Biochemist: A phenylalanine on a helix near the target's C terminus stands out in this site. The target is a putative aspartyl/asparaginyl beta-hydroxylase from Parachlamydiaceae, possibly one domain of it, and its partner is a 79-residue minibinder.

Target: MLPFKYDEQTPFYPVDNFIDMHDVQVNFPIIQEELLKNKVWLHWGSDAYDQSGHCKFLSGDWTICPLYFGNYSGDGMEISANLTAAQKDELLASLPLRFPASTALFKHFPRINFAGLSRLHPQSELAPHRHNNPHSFIFHLGLIIPEGGLCGLKVGDQVHTWTKAGEAIVFNDNLEHSAWNHSDEERVILYIDFLRPLEMFKRLMY

Starting binder: MKEEIVKKRREIAKKYIKEVSGIDGDEELTVVSFKKGGDSYSVFVPNNTVADYASVIVVDSDDKVLELTMRELLDLKFE

Predicted complex (target, then binder):
Amino acid sequence: MLPFKYDEQTPFYPVDNFIDMHDVQVNFPIIQEELLKNKVWLHWGSDAYDQSGHCKFLSGDWTICPLYFGNYSGDGMEISANLTAAQKDELLASLPLRFPASTALFKHFPRINFAGLSRLHPQSELAPHRHNNPHSFIFHLGLIIPEGGLCGLKVGDQVHTWTKAGEAIVFNDNLEHSAWNHSDEERVILYIDFLRPLEMFKRLMY
Amino acid sequence: MKEEIVKKRREIAKKYIKEVSGIDGDEELTVVSFKKGGDSYSVFVPNNTVADYASVIVVDSDDKVLELTMRELLDLKFE
Repeated sequence: MLPFKYDEQTPFYPVDNFIDMHDVQVNFPIIQEELLKNKVWLHWGSDAYDQSGHCKFLSGDWTICPLYFGNYSGDGMEISANLTAAQKDELLASLPLRFPASTALFKHFPRINFAGLSRLHPQSELAPHRHNNPHSFIFHLGLIIPEGGLCGLKVGDQVHTWTKAGEAIVFNDNLEHSAWNHSDEERVILYIDFLRPLEMFKRLMY
Repeated sequence: MKEEIVKKRREIAKKYIKEVSGIDGDEELTVVSFKKGGDSYSVFVPNNTVADYASVIVVDSDDKVLELTMRELLDLKFE
């Protein structure tokens, strides 16, 4: 009932702890269908890439397709440092047209700060790194998962190995984490930055 | 709400947590307060809460402790 057994060092949390993320997970085929039509991929924002477009902890290639921007941003994630304000506005306006079912779904969940497709290219790795994100957790949902157990994510001492689309995890990105795609195919997940239960509680009570 | 009332209720909540869980109540608690029907309530949530369905500790005007789910708390506040 009350035991506060989770601590700041817990790498993964059950998706069922978070009602909104469970609802996103069960709707993954809708998101996957819209993903298959997408042809636009950007590099991640400035925190992941330097001014020349090289991610400091990346080996290989890593791209994103934004789907949704919420009202809250704990760590100030941006879609790309290279876009002008006009280009960002055009991108944002295009999302309901390109991803109508996904954007409609995400509008029901005010705890979502950002949702995007994350593509880790063949033979690519993200070296160990961490973020300062005290208000949010990170949700990953497999959408295109190469066979063979060749794609994974390590958080602290624990590893999640991707086996198929529809698998989902929630993790604490304040802990050291790394990711890899050791296959010859792309790995695509849905990435969501969402408010922790405490932050949702504060929002509902005011 | 007056700080002295909240300080008193925080100690009540910590004592309850220790009694129910057997764990010393040194963890930080977030407090949110509200009023309803002339009564005041202080709601305490451990800062390390990691589930949407975790219980909250409510201390009412009589310093009585209620252990509620988030759904039950919303019903109390908004009914």

How do they meet?

Structural biologist: Every structure and outcome here is computed, and none has been confirmed by experiment. That phenylalanine, target F201, and its neighbours L198, K202 and M205 face the binder's first two strands and second helix. A binder loop carrying V50, A51 and D52 lies against target N17.

Biochemist: What happens with F34D and V43L together in the binder?

Structural biologist: F34, on the first strand, rests against target M205, and V43, on the second, against target F201. The variant is predicted to bind worse, so the starting design remains the incumbent, the best so far. No reliable pose emerges, and neither substitution can be blamed alone.

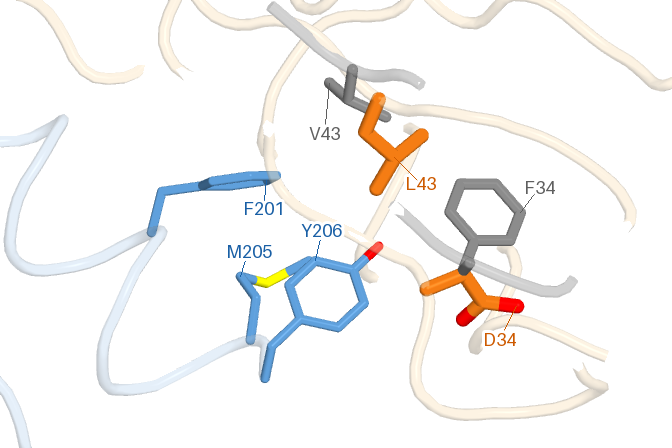
Binder F34D and V43L, with old side chains gray, new ones orange, and target F201, M205 and Y206 blue. Here and below, any dashes link polar atoms that lie close in one sampled model; the text follows the consensus of the predictions, so the two can differ.

Biochemist: And V43S alone?

Structural biologist: This replaces the same valine against target F201. Predicted affinity is higher, making this the incumbent. Serine keeps the contact, and binder T30 now reaches F201 too, so a smaller side chain may let the ring settle against the sheet.

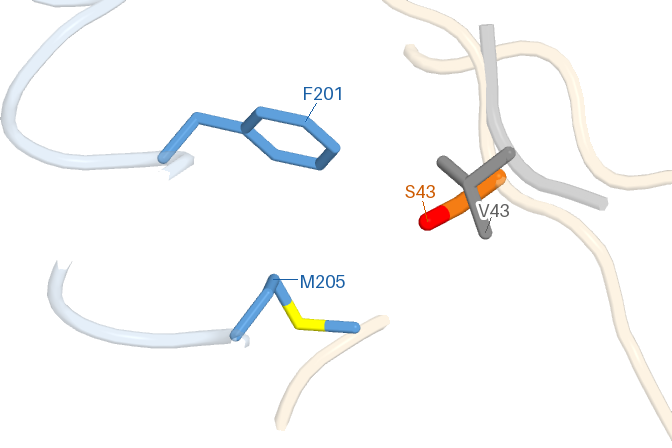
Binder V43S with target F201 and M205.

Biochemist: What about A51S, in the loop?

Structural biologist: A51 touches target N17. Predicted affinity is about the same, and alanine stays. Serine still touches N17, while binder Y53 trades its hydrogen bond to N17 for packing against target I19, changes that may offset each other.

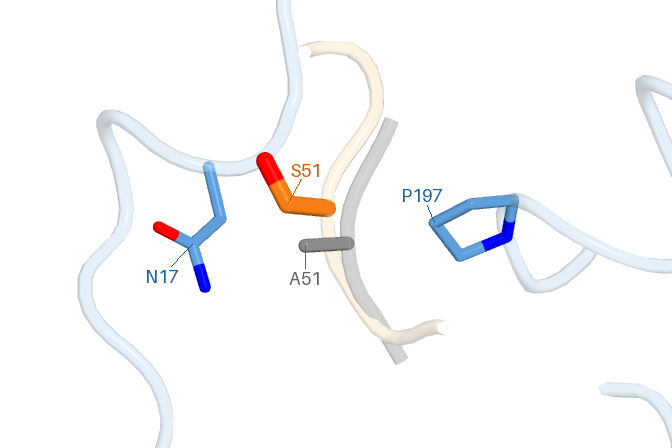
Binder A51S with target N17 and P197.

Biochemist: How does V45A fare?

Structural biologist: V45, on the second strand, contacts target L198 and F201. The variant is predicted to bind better and is carried forward. Alanine touches only F201, and binder V32 moves from target M205 and Y206 to K202 and L204. Less bulk beside F201 again seems to improve the fit.

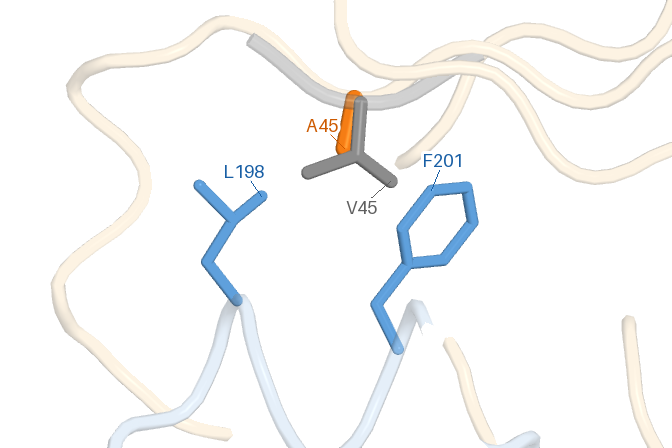
Binder V45A with target L198 and F201.

Biochemist: What does Y53T do?

Structural biologist: This loop tyrosine lies against target N17 and hydrogen-bonds to it. Predicted affinity is lower, so Y53 stays. Threonine only grazes target M1 and N17, and is probably too short to replace those interactions.

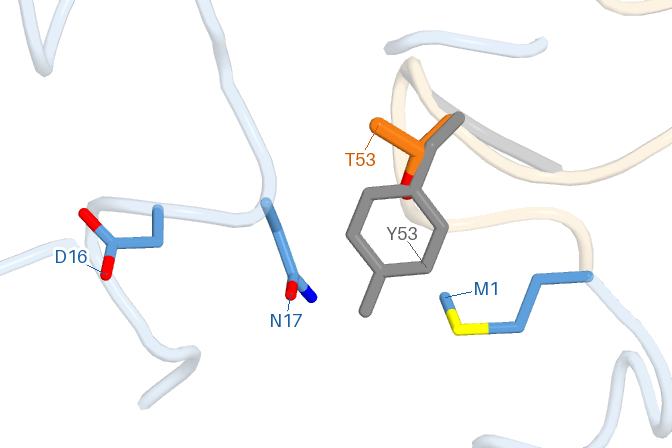
Binder Y53T with target M1, D16 and N17.

Biochemist: And next door, D52Q?

Structural biologist: D52 pairs its backbone with that of target N17, hydrogen-bonds to target Y206 and the I19 backbone, and forms a salt bridge with R111. It also presses against target F18, I19 and Y206, near the like charge of D20. With glutamine, predicted affinity is far lower, and the incumbent stands. There is no dependable pose to inspect, but a longer, neutral side chain would forfeit the salt bridge and probably misalign the hydrogen bonds.

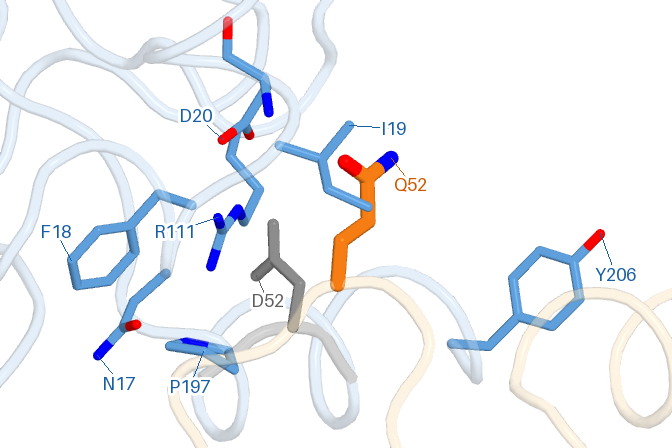
Binder D52Q with target N17, F18, I19, D20, R111 and Y206.

Biochemist: What about I17L combined with A45V?

Structural biologist: Binder I17, in the first helix, touches target L2, and binder A45 touches target F201. The pair is predicted to bind far worse and is dropped. Leucine finds no lasting contact, while valine regains target L198 and binder V32 returns to target M205. Undoing the earlier gain at position 45 plausibly contributes, but this variant cannot separate the two effects.

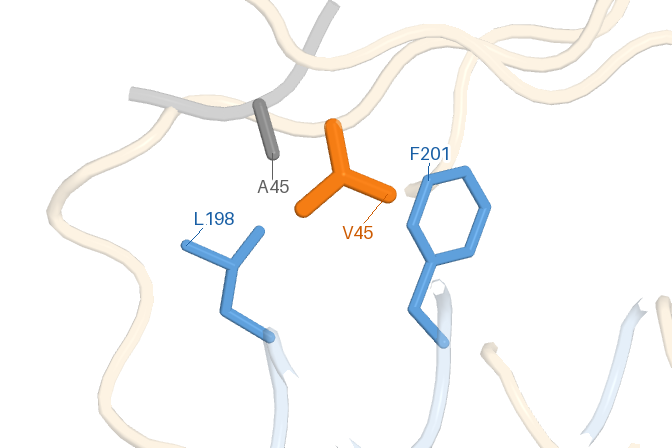
Binder A45V with target L198 and F201.

Biochemist: And K35E with A51S?

Structural biologist: K35, on the first strand, has no consistent partner on the target, and A51 touches target N17. Predicted affinity is higher, and both substitutions enter the incumbent. E35 also lacks a partner, S51 keeps N17, and binder Y53 again exchanges its hydrogen bond for contact with target I19. These contacts do not explain the gain. A51S alone made little difference, but that was before V45A, so neither substitution can take sole credit.

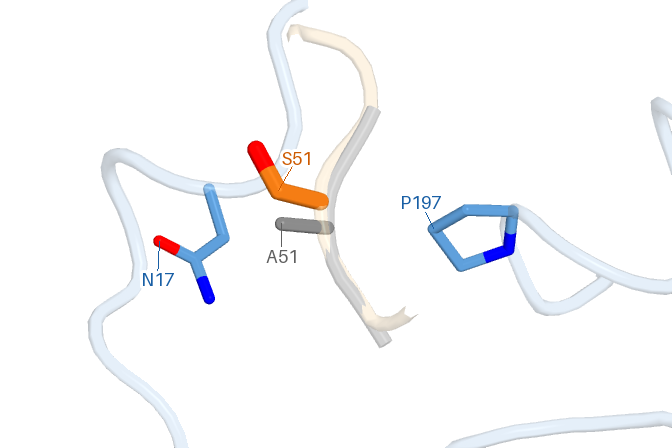
Binder A51S beside target N17 and P197.

Biochemist: What comes of E79Q?

Structural biologist: E79 ends the binder chain and makes no stable target contact. Predicted affinity is essentially unchanged, so glutamate stays. Glutamine makes none either, suggesting that this charge matters little.

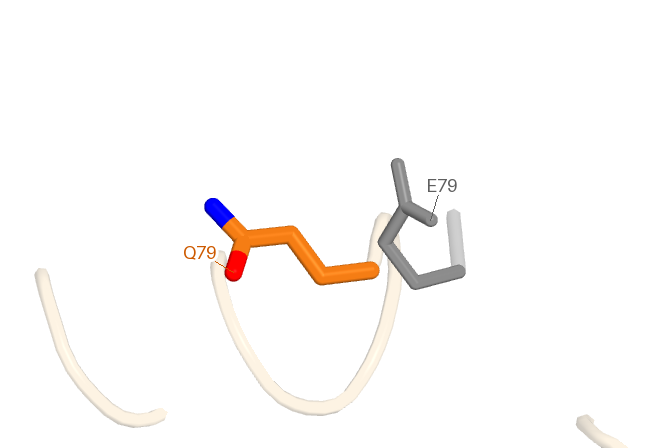
Binder E79Q, with no target residue near enough to draw.

Biochemist: How about T30D?

Structural biologist: T30, on the first strand, sits against target L198, F201 and K202. The variant is predicted to bind far worse and is set aside. Aspartate keeps only K202. A carboxylate probably suits the leucine and phenylalanine poorly compared with threonine, which offers a methyl group.

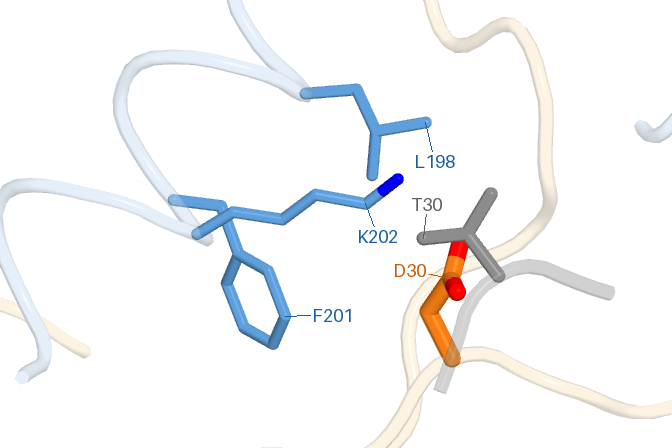
Binder T30D with target L198, F201 and K202.

Biochemist: Back in the loop, what does V50P do?

Structural biologist: V50 nestles against target Y13 and F137, with a backbone hydrogen bond to target N17. Predicted affinity is far lower, so valine stays. Proline keeps Y13 and the hydrogen bond but swaps F137 for target Y6, and binder D52 loses its hydrogen bond to target Y206. The rigid ring may distort the loop.

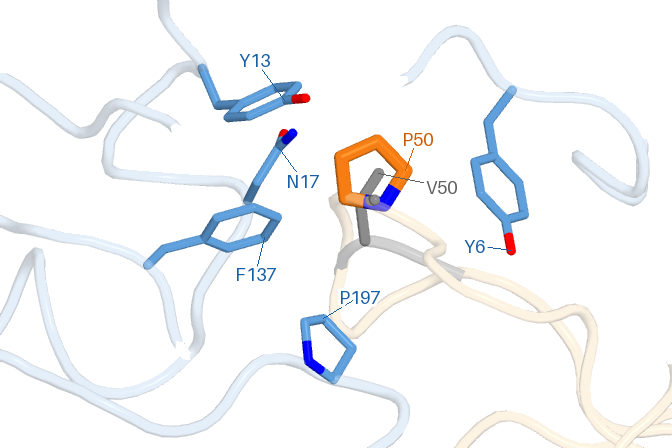
Binder V50P with target Y6, Y13, N17, F137 and P197.

Biochemist: And S51I?

Structural biologist: The incumbent's serine touches target N17. Isoleucine gives much lower predicted affinity and is not kept. It retains N17 and adds target F4, yet the hydrogen bond from binder D52 to target Y206 disappears. Since alanine and serine are both tolerated, the branched bulk may be displacing the loop.

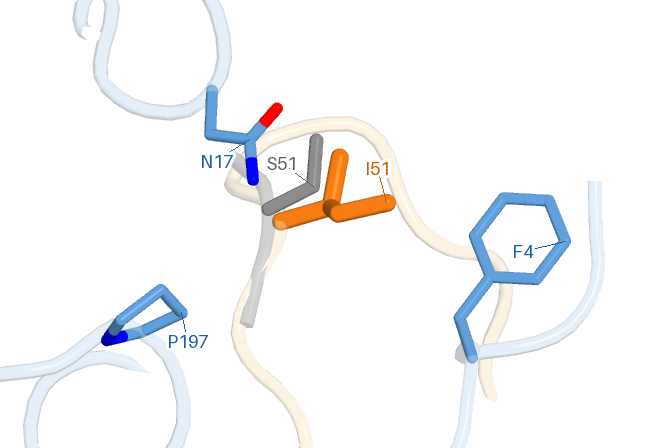
Binder S51I with target F4, N17 and P197.

Biochemist: What happens with D24F?

Structural biologist: D24 occupies an earlier binder loop, without a persistent target contact. Predicted affinity hardly moves, and the incumbent holds. Phenylalanine finds no regular partner either, which probably explains the indifference.

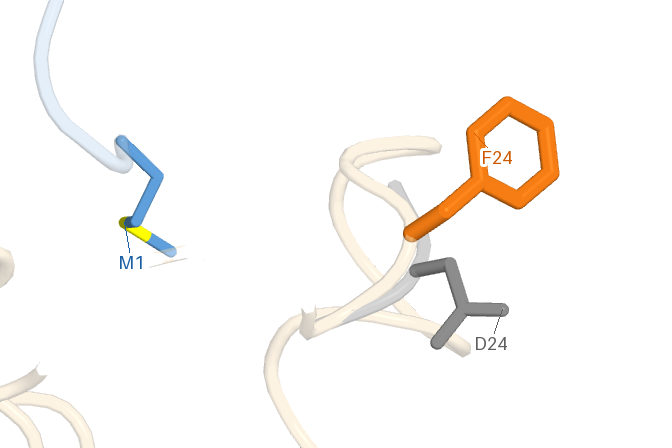
Binder D24F with target M1.

Biochemist: And phenylalanine on the first strand, T30F?

Structural biologist: This replaces the threonine against target L198, F201 and K202. The variant is predicted to bind far worse, so T30 remains. The ring keeps all three contacts and adds target Y206, but binder S43 loses F201, and binder V32 loses target K202 and L204. Its bulk may prop the surfaces apart.

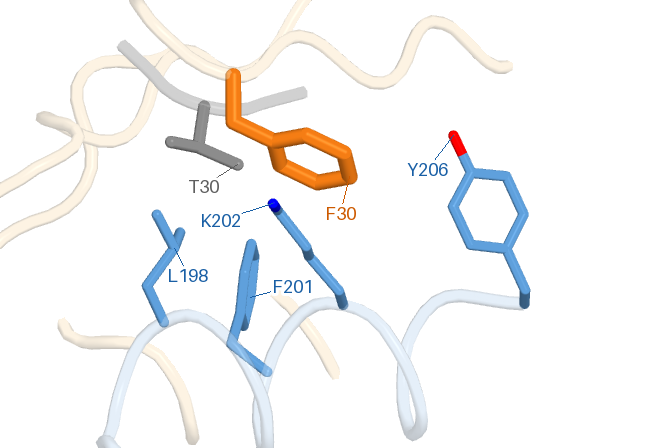
Binder T30F with target L198, F201, K202 and Y206.

Biochemist: What about V32F?

Structural biologist: V32, on the same strand, meets target F201, K202 and L204. Predicted affinity is far lower, and valine is retained. Phenylalanine contacts target F201, K202, M205 and Y206, but the binder shifts, and its T30, S43 and A45 all lose F201. The larger ring appears to disrupt its neighbours' fit.

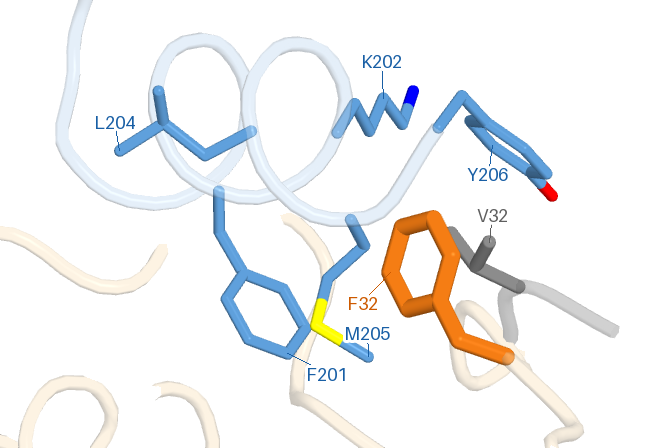
Binder V32F with target F201, K202, L204, M205 and Y206.

Biochemist: How does T30E fare?

Structural biologist: Again the threonine starts against target L198, F201 and K202. With glutamate, the binder is predicted to bind far worse, leaving the incumbent in place. E30 touches L198 and forms a salt bridge with K202, but it loses F201, as do binder S43 and A45. The charge pair apparently cannot repay that packing. All three replacements suggest that this position prefers a compact, uncharged residue.

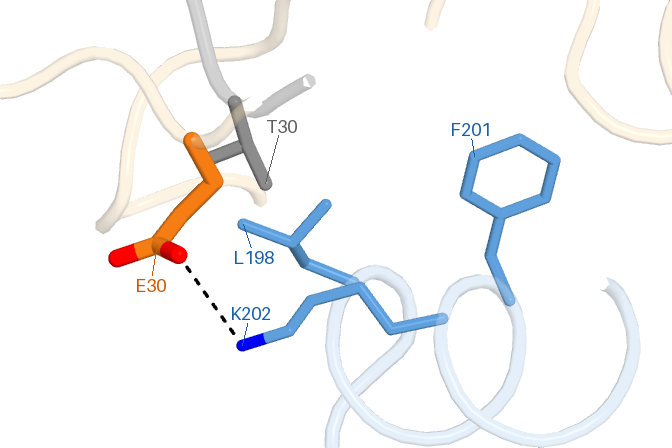
Binder T30E with target L198, F201 and K202.

Biochemist: Which design comes out best overall?

Structural biologist: The one carrying K35E, V43S, V45A and A51S. It is predicted to bind far better than the start, with a confidently modelled interface.

Final binder: MKEEIVKKRREIAKKYIKEVSGIDGDEELTVVSFEKGGDSYSSFAPNNTVSDYASVIVVDSDDKVLELTMRELLDLKFE

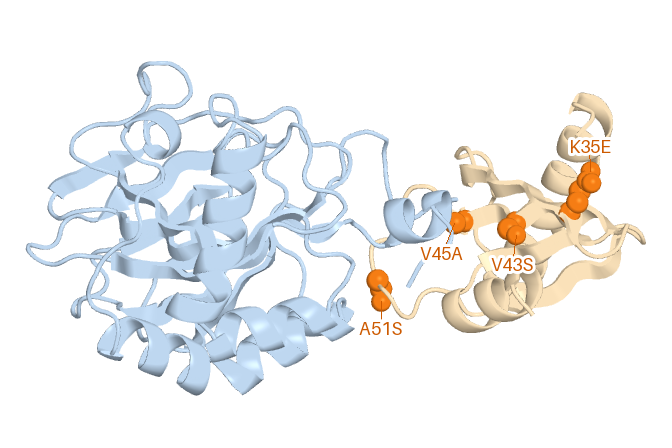
The final complex, with the target pale blue, the binder pale orange and the substituted side chains as orange spheres.

Biochemist: So what does this target want from a binder?

Structural biologist: The predictions favor compact side chains around target F201: threonine at binder position 30, valine at 32, serine at 43 and alanine at 45. Binder V56, M70 and L73 also contact that ring, though no variant tests them.

In the binder's loop, they favor valine at 50 against target Y13 and F137, a small residue at 51, and tyrosine at 53 against target N17 and I19. Aspartate is strongly preferred to glutamine at 52, where it engages target R111, Y206 and the I19 backbone.

They disfavor aromatic bulk at binder positions 30 and 32, negative charge at 30, proline at 50 and isoleucine at 51. In these models, an extra contact, even a salt bridge, is a poor trade when it disturbs the fit around target F201 or the hydrogen bonds of binder D52.